The target is the ThiamineS protein from Methanothrix.

Target sequence: MISVSVRIFAGVESERQLVLPEGTSYYEILDLLGINPETVAITRDGVPVPFNDLVLPGEIEIIRVVSAG

Starting nanobody, numbered sequentially like the target: QVQLVESGGGLVQAGGSLRLSCAASGNIPIGYIMGWYRQTPGSQRELVATILRSKRNPAGNTNYVDSVKGRFTISGDNAKNTVYLQMSSLKPEDTAVYYCNLLQIPPSSPFQQEYWGQGTQVTVSS

In silico complex, binder last:
Amino acid sequence: MISVSVRIFAGVESERQLVLPEGTSYYEILDLLGINPETVAITRDGVPVPFNDLVLPGEIEIIRVVSAG
Amino acid sequence: QVQLVESGGGLVQAGGSLRLSCAASGNIPIGYIMGWYRQTPGSQRELVATILRSKRNPAGNTNYVDSVKGRFTISGDNAKNTVYLQMSSLKPEDTAVYYCNLLQIPPSSPFQQEYWGQGTQVTVSS
């Protein structure tokens, strides 16, 4: 199991603490949180991460993105 | 409130097989991690296997500790709110109390909720 702190920036900042199995992807974090992956980006240490990447222990940010249409 | 009930433990000869079940008796929306841990007296509980189930992956993403890879299989049945641990090629060092665990994230809380079963004894004789 790995520990991940998740900060969510959707106008109001919120924070979640997750304990996840090794081999969890960022897609699965979004599913566990009920977040539509088309509406957000995820960063780790300020660097965007692909949702298919395996999650590493530590802190991530989930940031709402607005599509220019 | 969720309650977890393990079953299927017992005494088995080395090389044998057992199937553990963990039935959940509460409302468990999809979006959770269920797992099996085991503990011997005087030690901390150690992770054995997990299954992460979600809307986008209802079959689940499984993970195993190295010492059980190839021998144990975790699976789930969403219709029954039940998770199974199929154990084969059992060794005496697999002897332990096996506990079912559920982690879920309620939408209104910053923290995962954690639930444990009562445990089921598995004893593997040489």

All structures and outcomes here are computed predictions, and none has been checked by experiment.

Is predicted binding to the target diminished in the L52F variant? The binder's L52, in CDR2, rests against the target's helical residues E28 and L32.

Result: Yes, diminished, and no reliable complex emerges. An aromatic ring may be too bulky for this spot.

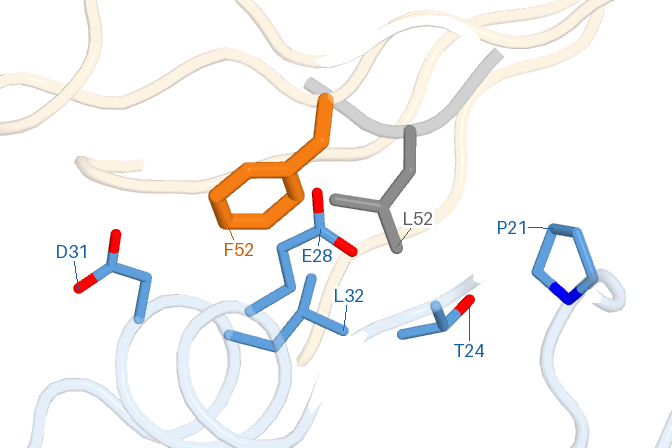
L52F beside target E28 and L32, with the old side chain gray, the new one orange and target residues blue. Each close-up shows one of several predicted models, with close polar atoms joined by dashes; the text follows the consensus of the predictions, so the two can differ.

Is I33M predicted to be harmful or helpful? I33, in CDR1, lies against target L20 and P21.

Result: Neither, apparently, so it is not kept. Methionine holds target P21 and trades L20 for L32, plausibly an even exchange of hydrophobic contacts.

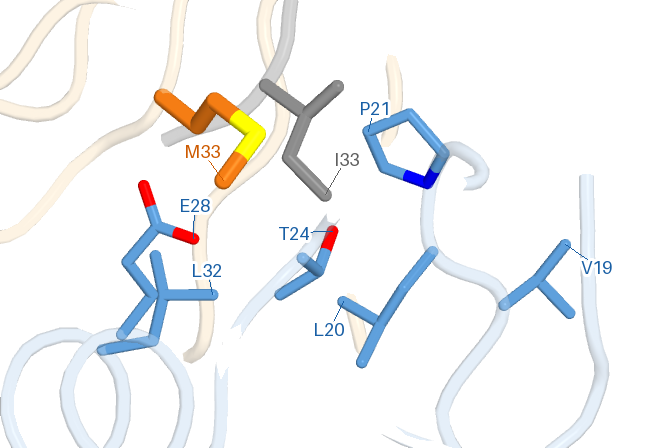
I33M near target L20, P21 and L32.

Is the nanobody predicted to be a worse binder after N57G+L103Y+Q112I than the parent sequence, the best so far? N57 in CDR2 grazes target E28 and D31. In CDR3, L103 grazes target M1 and V19, while Q112 contacts target L18 and V19 and hydrogen-bonds to the V19 backbone.

Result: Yes, it is predicted to bind worse, with no dependable placement. Isoleucine cannot make glutamine's side-chain hydrogen bond, though any of the three mutations could be responsible.

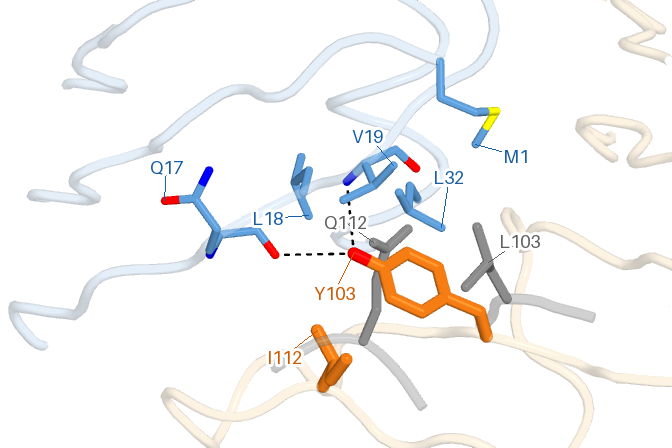
L103Y and Q112I near target M1, L18 and V19.

Does Y32I+S54P+S109N diminish modelled binding? Y32 in CDR1 brushes target L32, S54 in CDR2 hydrogen-bonds to target D31, and the backbone of S109 in CDR3 bonds to target R16.

Result: Yes, and the binder's position becomes uncertain. Proline lacks a donor for the aspartate, one possible cause among several.

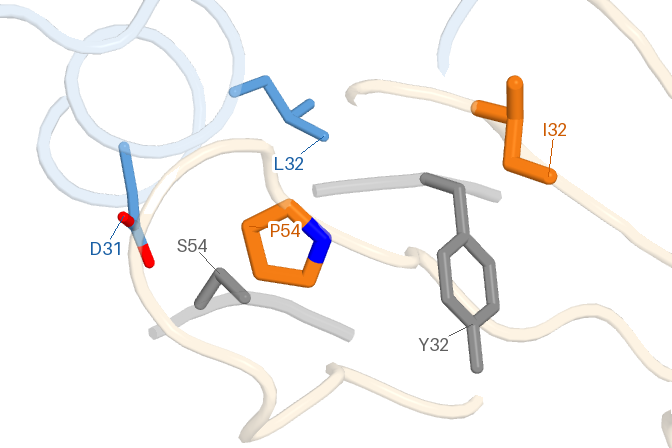
S54P and Y32I near target D31 and L32.

Is N57G on its own harmful or helpful? The asparagine only skims target E28 and D31.

Result: Harmful, apparently, as no convincing complex is predicted. Such faint contacts do not explain this; glycine may loosen CDR2.

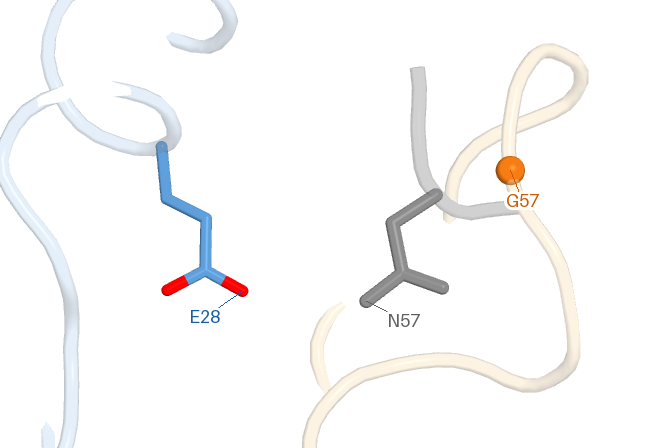
N57G near target E28, with the variant laid onto the earlier pose.

Is I33Y+R56W+S109P predicted to make a worse binder than the parent sequence? I33 meets target L20 and P21, and S109's backbone bonds to target R16. R56, in CDR2, touches target P37 and holds target D31 through a salt bridge and a backbone hydrogen bond.

Result: Yes, it is expected to bind worse, and its pose is unresolved. Two large rings and a proline could crowd or distort the loops, but their effects cannot be separated.

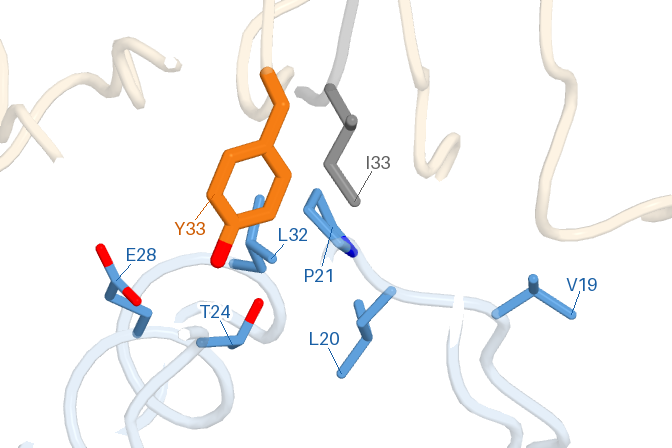
I33Y near target L20, P21 and L32.

Is predicted binding diminished in the R56S+L103F+P110M variant? R56 pairs with target D31, L103 grazes target M1 and V19, and P110 in CDR3 bonds backbone to backbone with target Q17.

Result: Yes, diminished, with no trustworthy complex. Serine gives up most of arginine's contact surface, although the CDR3 mutations may matter as much.

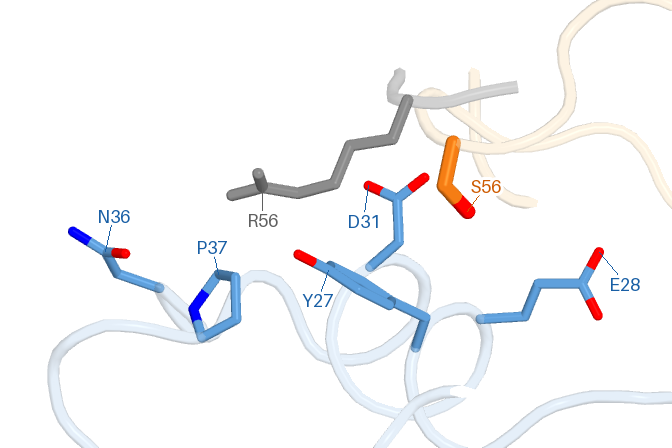
R56S near target Y27, D31 and P37.

Is F111T harmful or helpful? This CDR3 phenylalanine makes no lasting contact with the target.

Result: Helpful, according to the prediction, and it joins the parent sequence. Threonine makes no lasting contact either, so the interface offers no explanation. Perhaps a small polar residue suits the loop better than an unused hydrophobic ring.

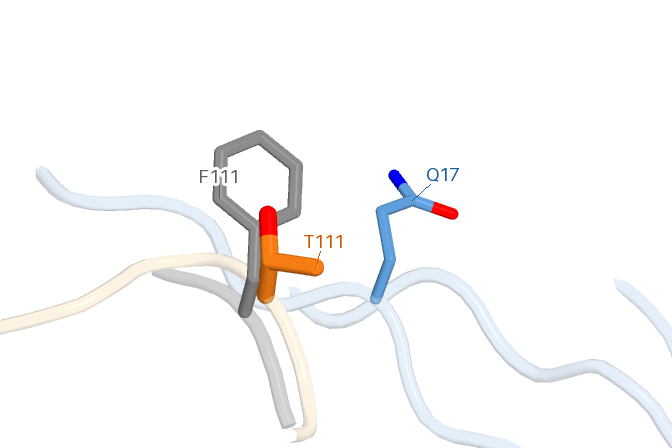
F111T near target Q17.

Is the binder expected to be worse after P110I than the new parent sequence? P110 shares a backbone hydrogen bond with target Q17, in a strand.

Result: Yes, it is predicted to bind worse and has no settled pose. In this sequence, the loop may rely on proline's rigidity.

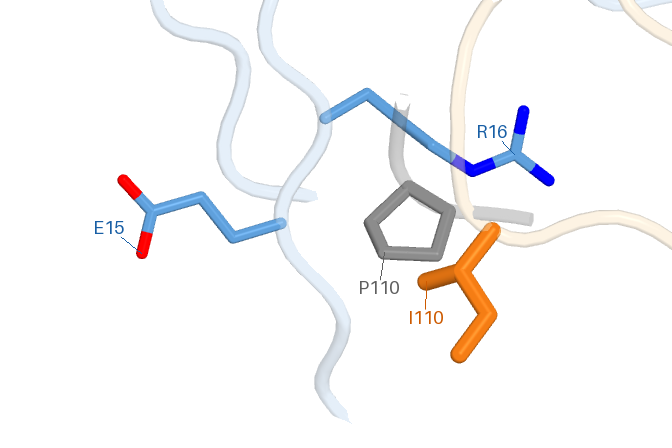
P110I near target E15 and R16.

Does L103A diminish computed binding? The leucine makes only glancing contact with target M1 and V19.

Result: Yes. Alanine has no persistent target contact. Leucine may supply a little useful packing or support the base of CDR3.

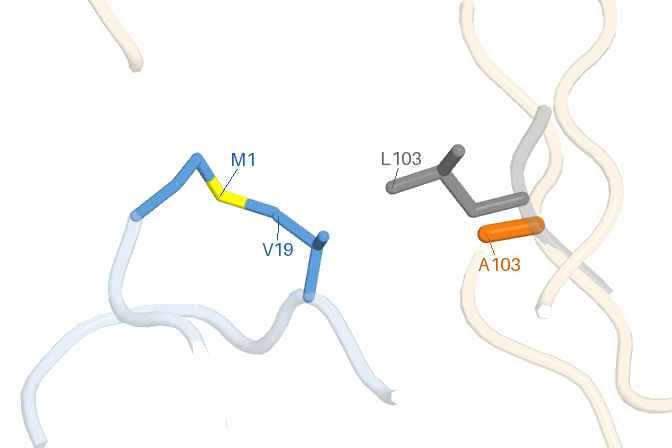
L103A near target M1 and V19.

Is S109Q harmful or helpful? S109 engages target R16 through its own backbone.

Result: Helpful in the model, and it is carried forward. Q109 keeps that bond, while P110 switches its bond from target Q17 to R16. L52 gains target P21, and I105 loses target L18. Glutamine adds no contact itself, so the benefit may come from resettling the loop.

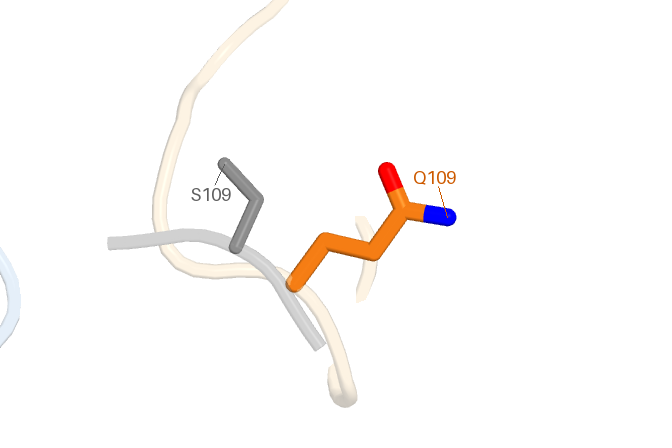
S109Q, with no target residue close enough to draw.

Is the G31A+R56Y+P110I variant predicted to bind worse than the parent sequence? G31 in CDR1 grazes target L32, R56 contacts target D31 and P37, and P110's backbone bonds to target R16.

Result: Yes, its computed binding is weaker. A31 now meets target D31 and L32, Y56 meets target Y27 and D31, and I110 packs and pairs backbones with target Q17. However, S54 loses its hydrogen bond to target D31, T50 loses target P21, and L52 trades target L32 for E28. These losses may outweigh the gains.

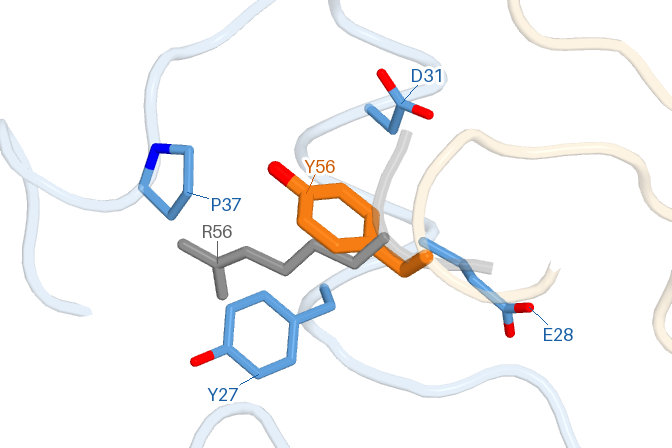
R56Y near target Y27 and D31, with the old binder laid onto the new pose.

Is predicted binding diminished in the I105F variant? I105, in CDR3, leans on target L32.

Result: Yes, diminished. The ring reaches target L18, L20 and L32, and R56 regains its salt bridge to target D31. But R56 loses its backbone bond there, I33 loses target L20, and L52 loses target P21. The larger residue seems to shift its neighbours at a net cost.

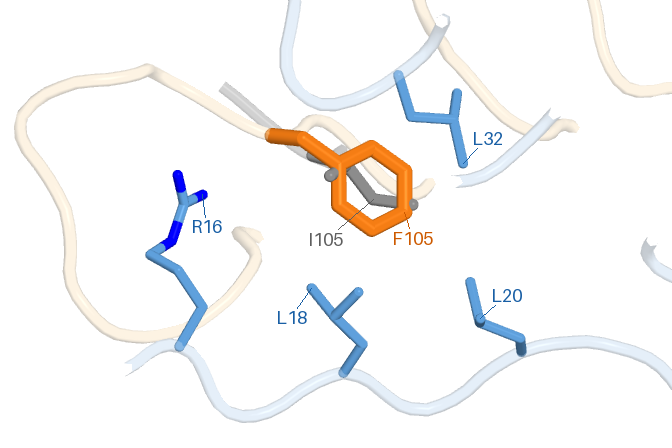
I105F among target L18, L20 and L32.

Is G31A+R56Y+I105F harmful or helpful? G31 and I105 both lie by target L32, and R56 by target D31 and P37.

Result: Helpful, the model suggests, and all three enter the parent sequence. A31 contacts target D31 and L32, and Y56 contacts target Y27 and D31. F105 covers the three target leucines and adds a backbone bond to target R16, while S54 keeps its hydrogen bond. Since I105F alone was unfavorable, the ring apparently needs one or both partners, perhaps to seat the binder against the helix.

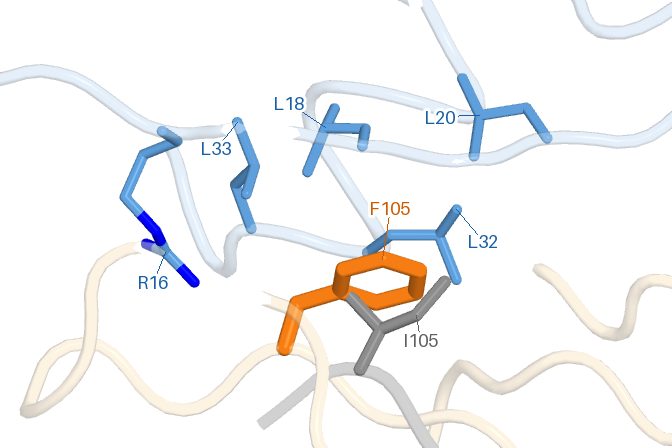
I105F near target R16, L18, L20 and L32.

Is the binder expected to be worse after K55P+L103A+P110I than this parent sequence? K55 in CDR2 touches target D31 and bonds to it through the backbone. L103 skims target M1 and V19, and P110 again pairs with the target Q17 backbone.

Result: Yes, it is predicted to bind far worse, with no credible pose. Both CDR3 mutations were unfavorable singly, making them the likelier causes.

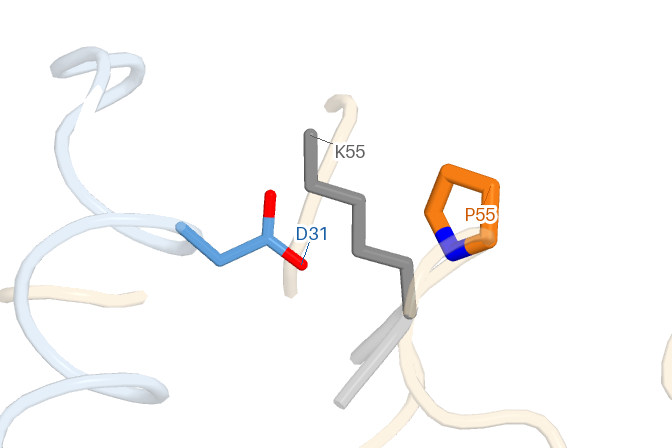
K55P near target D31, with the variant laid onto the earlier pose.

Does K55P alone diminish predicted binding? Lysine contributes packing and a backbone hydrogen bond at target D31.

Result: No, it is about the same, and the parent sequence stands. Proline keeps the packing but cannot donate the bond. Y56 forms a backbone bond to target D31 instead and packs against target E28, which probably compensates.

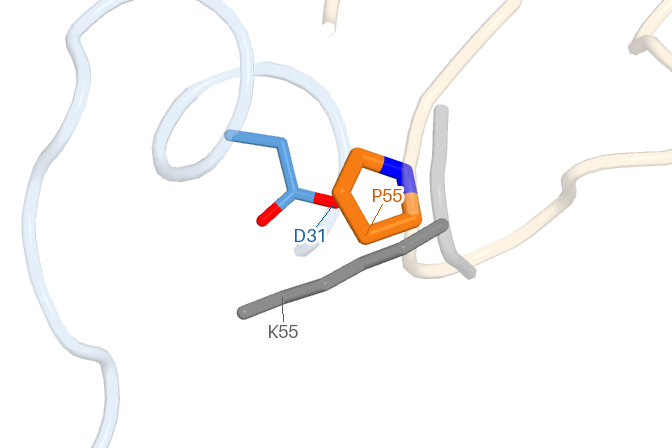
K55P beside target D31.

Is T50S+N57Y+L103F harmful or helpful? T50, in CDR2, sits against target P21. N57 brushes target E28, and L103 brushes target M1 and V19.

Result: Very harmful, apparently, with no reliable complex predicted. Serine drops a methyl group by the target proline, and two rings enter lightly touching positions; any of these could disturb the fit.

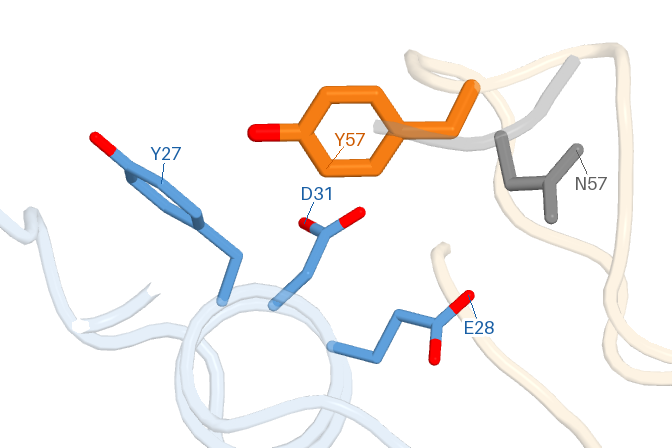
N57Y near target Y27, E28 and D31, with the variant laid onto the earlier pose.

Is I33L+L52D+S54T predicted to make a worse binder than the parent sequence? I33 contacts target P21 and L32, L52 contacts target T24 and E28, and S54 hydrogen-bonds to target D31.

Result: Yes, it is expected to bind far worse, and its placement is unclear. Aspartate would put negative charge beside the target's acidic E28 and D31, a plausible cause that this variant does not isolate.

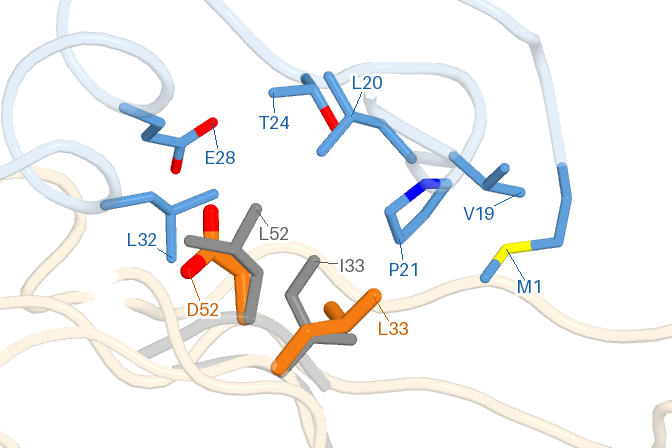
L52D and I33L near target P21, E28 and L32, with the variant laid onto the earlier pose.

Is predicted binding diminished in the K55P+S108G+P110I variant? K55 contacts target D31, S108 in CDR3 has no stable target contact, and P110 pairs with the target Q17 backbone.

Result: No, it is enhanced, and all three are kept. I110 preserves the backbone pairing and packs against target R16 and Q17, while Y56 again takes over the bond to target D31. G108 makes no stable contact but might let the loop accommodate isoleucine, which appeared only in poorer variants before. No single mutation can be credited.

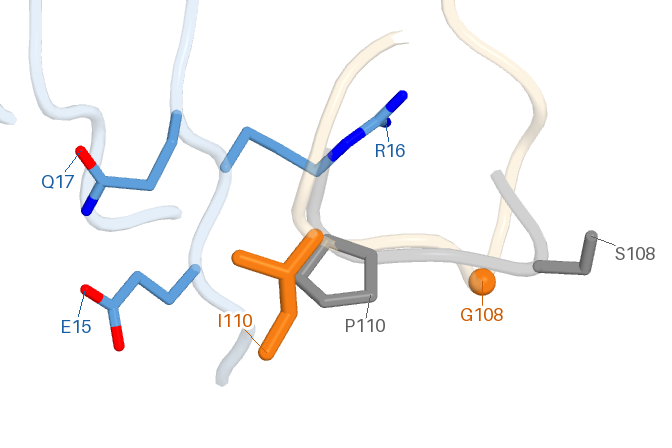
P110I and S108G near target E15, R16 and Q17.

This variant is the best overall, with a confidently modelled interface and far better predicted binding than the start. It carries G31A+K55P+R56Y+I105F+S108G+S109Q+P110I+F111T.

Final sequence: QVQLVESGGGLVQAGGSLRLSCAASGNIPIAYIMGWYRQTPGSQRELVATILRSPYNPAGNTNYVDSVKGRFTISGDNAKNTVYLQMSSLKPEDTAVYYCNLLQFPPGQITQQEYWGQGTQVTVSS

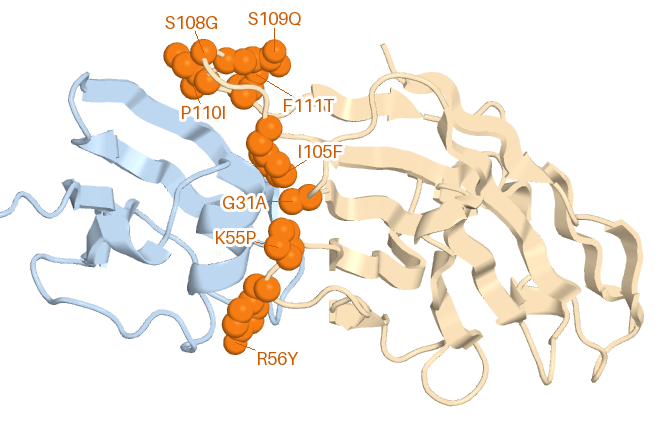
The final complex, with the target pale blue, the binder pale orange and mutated side chains as orange spheres.

So what does this target want? The predictions favor hydrophobic cover over its L18, P21 and L32, supplied by the binder's I33, L52 and F105, with T50 beside target P21. At the target's helix, they favor a small hydrogen-bond donor at binder position 54 and a backbone donor for target D31. A31 and aromatic Y56 suit this region when accompanied by F105.

Along the target strand from R16 to V19, the models favor CDR3 backbone hydrogen bonds and polar Q112, with glutamine at 109 and threonine at 111 helping indirectly. The framework residues L47, N61 and N63, never varied, contact target M1, E22, G23 and E28.

The predictions argue against phenylalanine at binder position 52, glycine at 57 and alanine at 103, and less directly against negative charge near the acidic helix. They also caution against introducing F105 or I110 alone, since each is favored only alongside other mutations.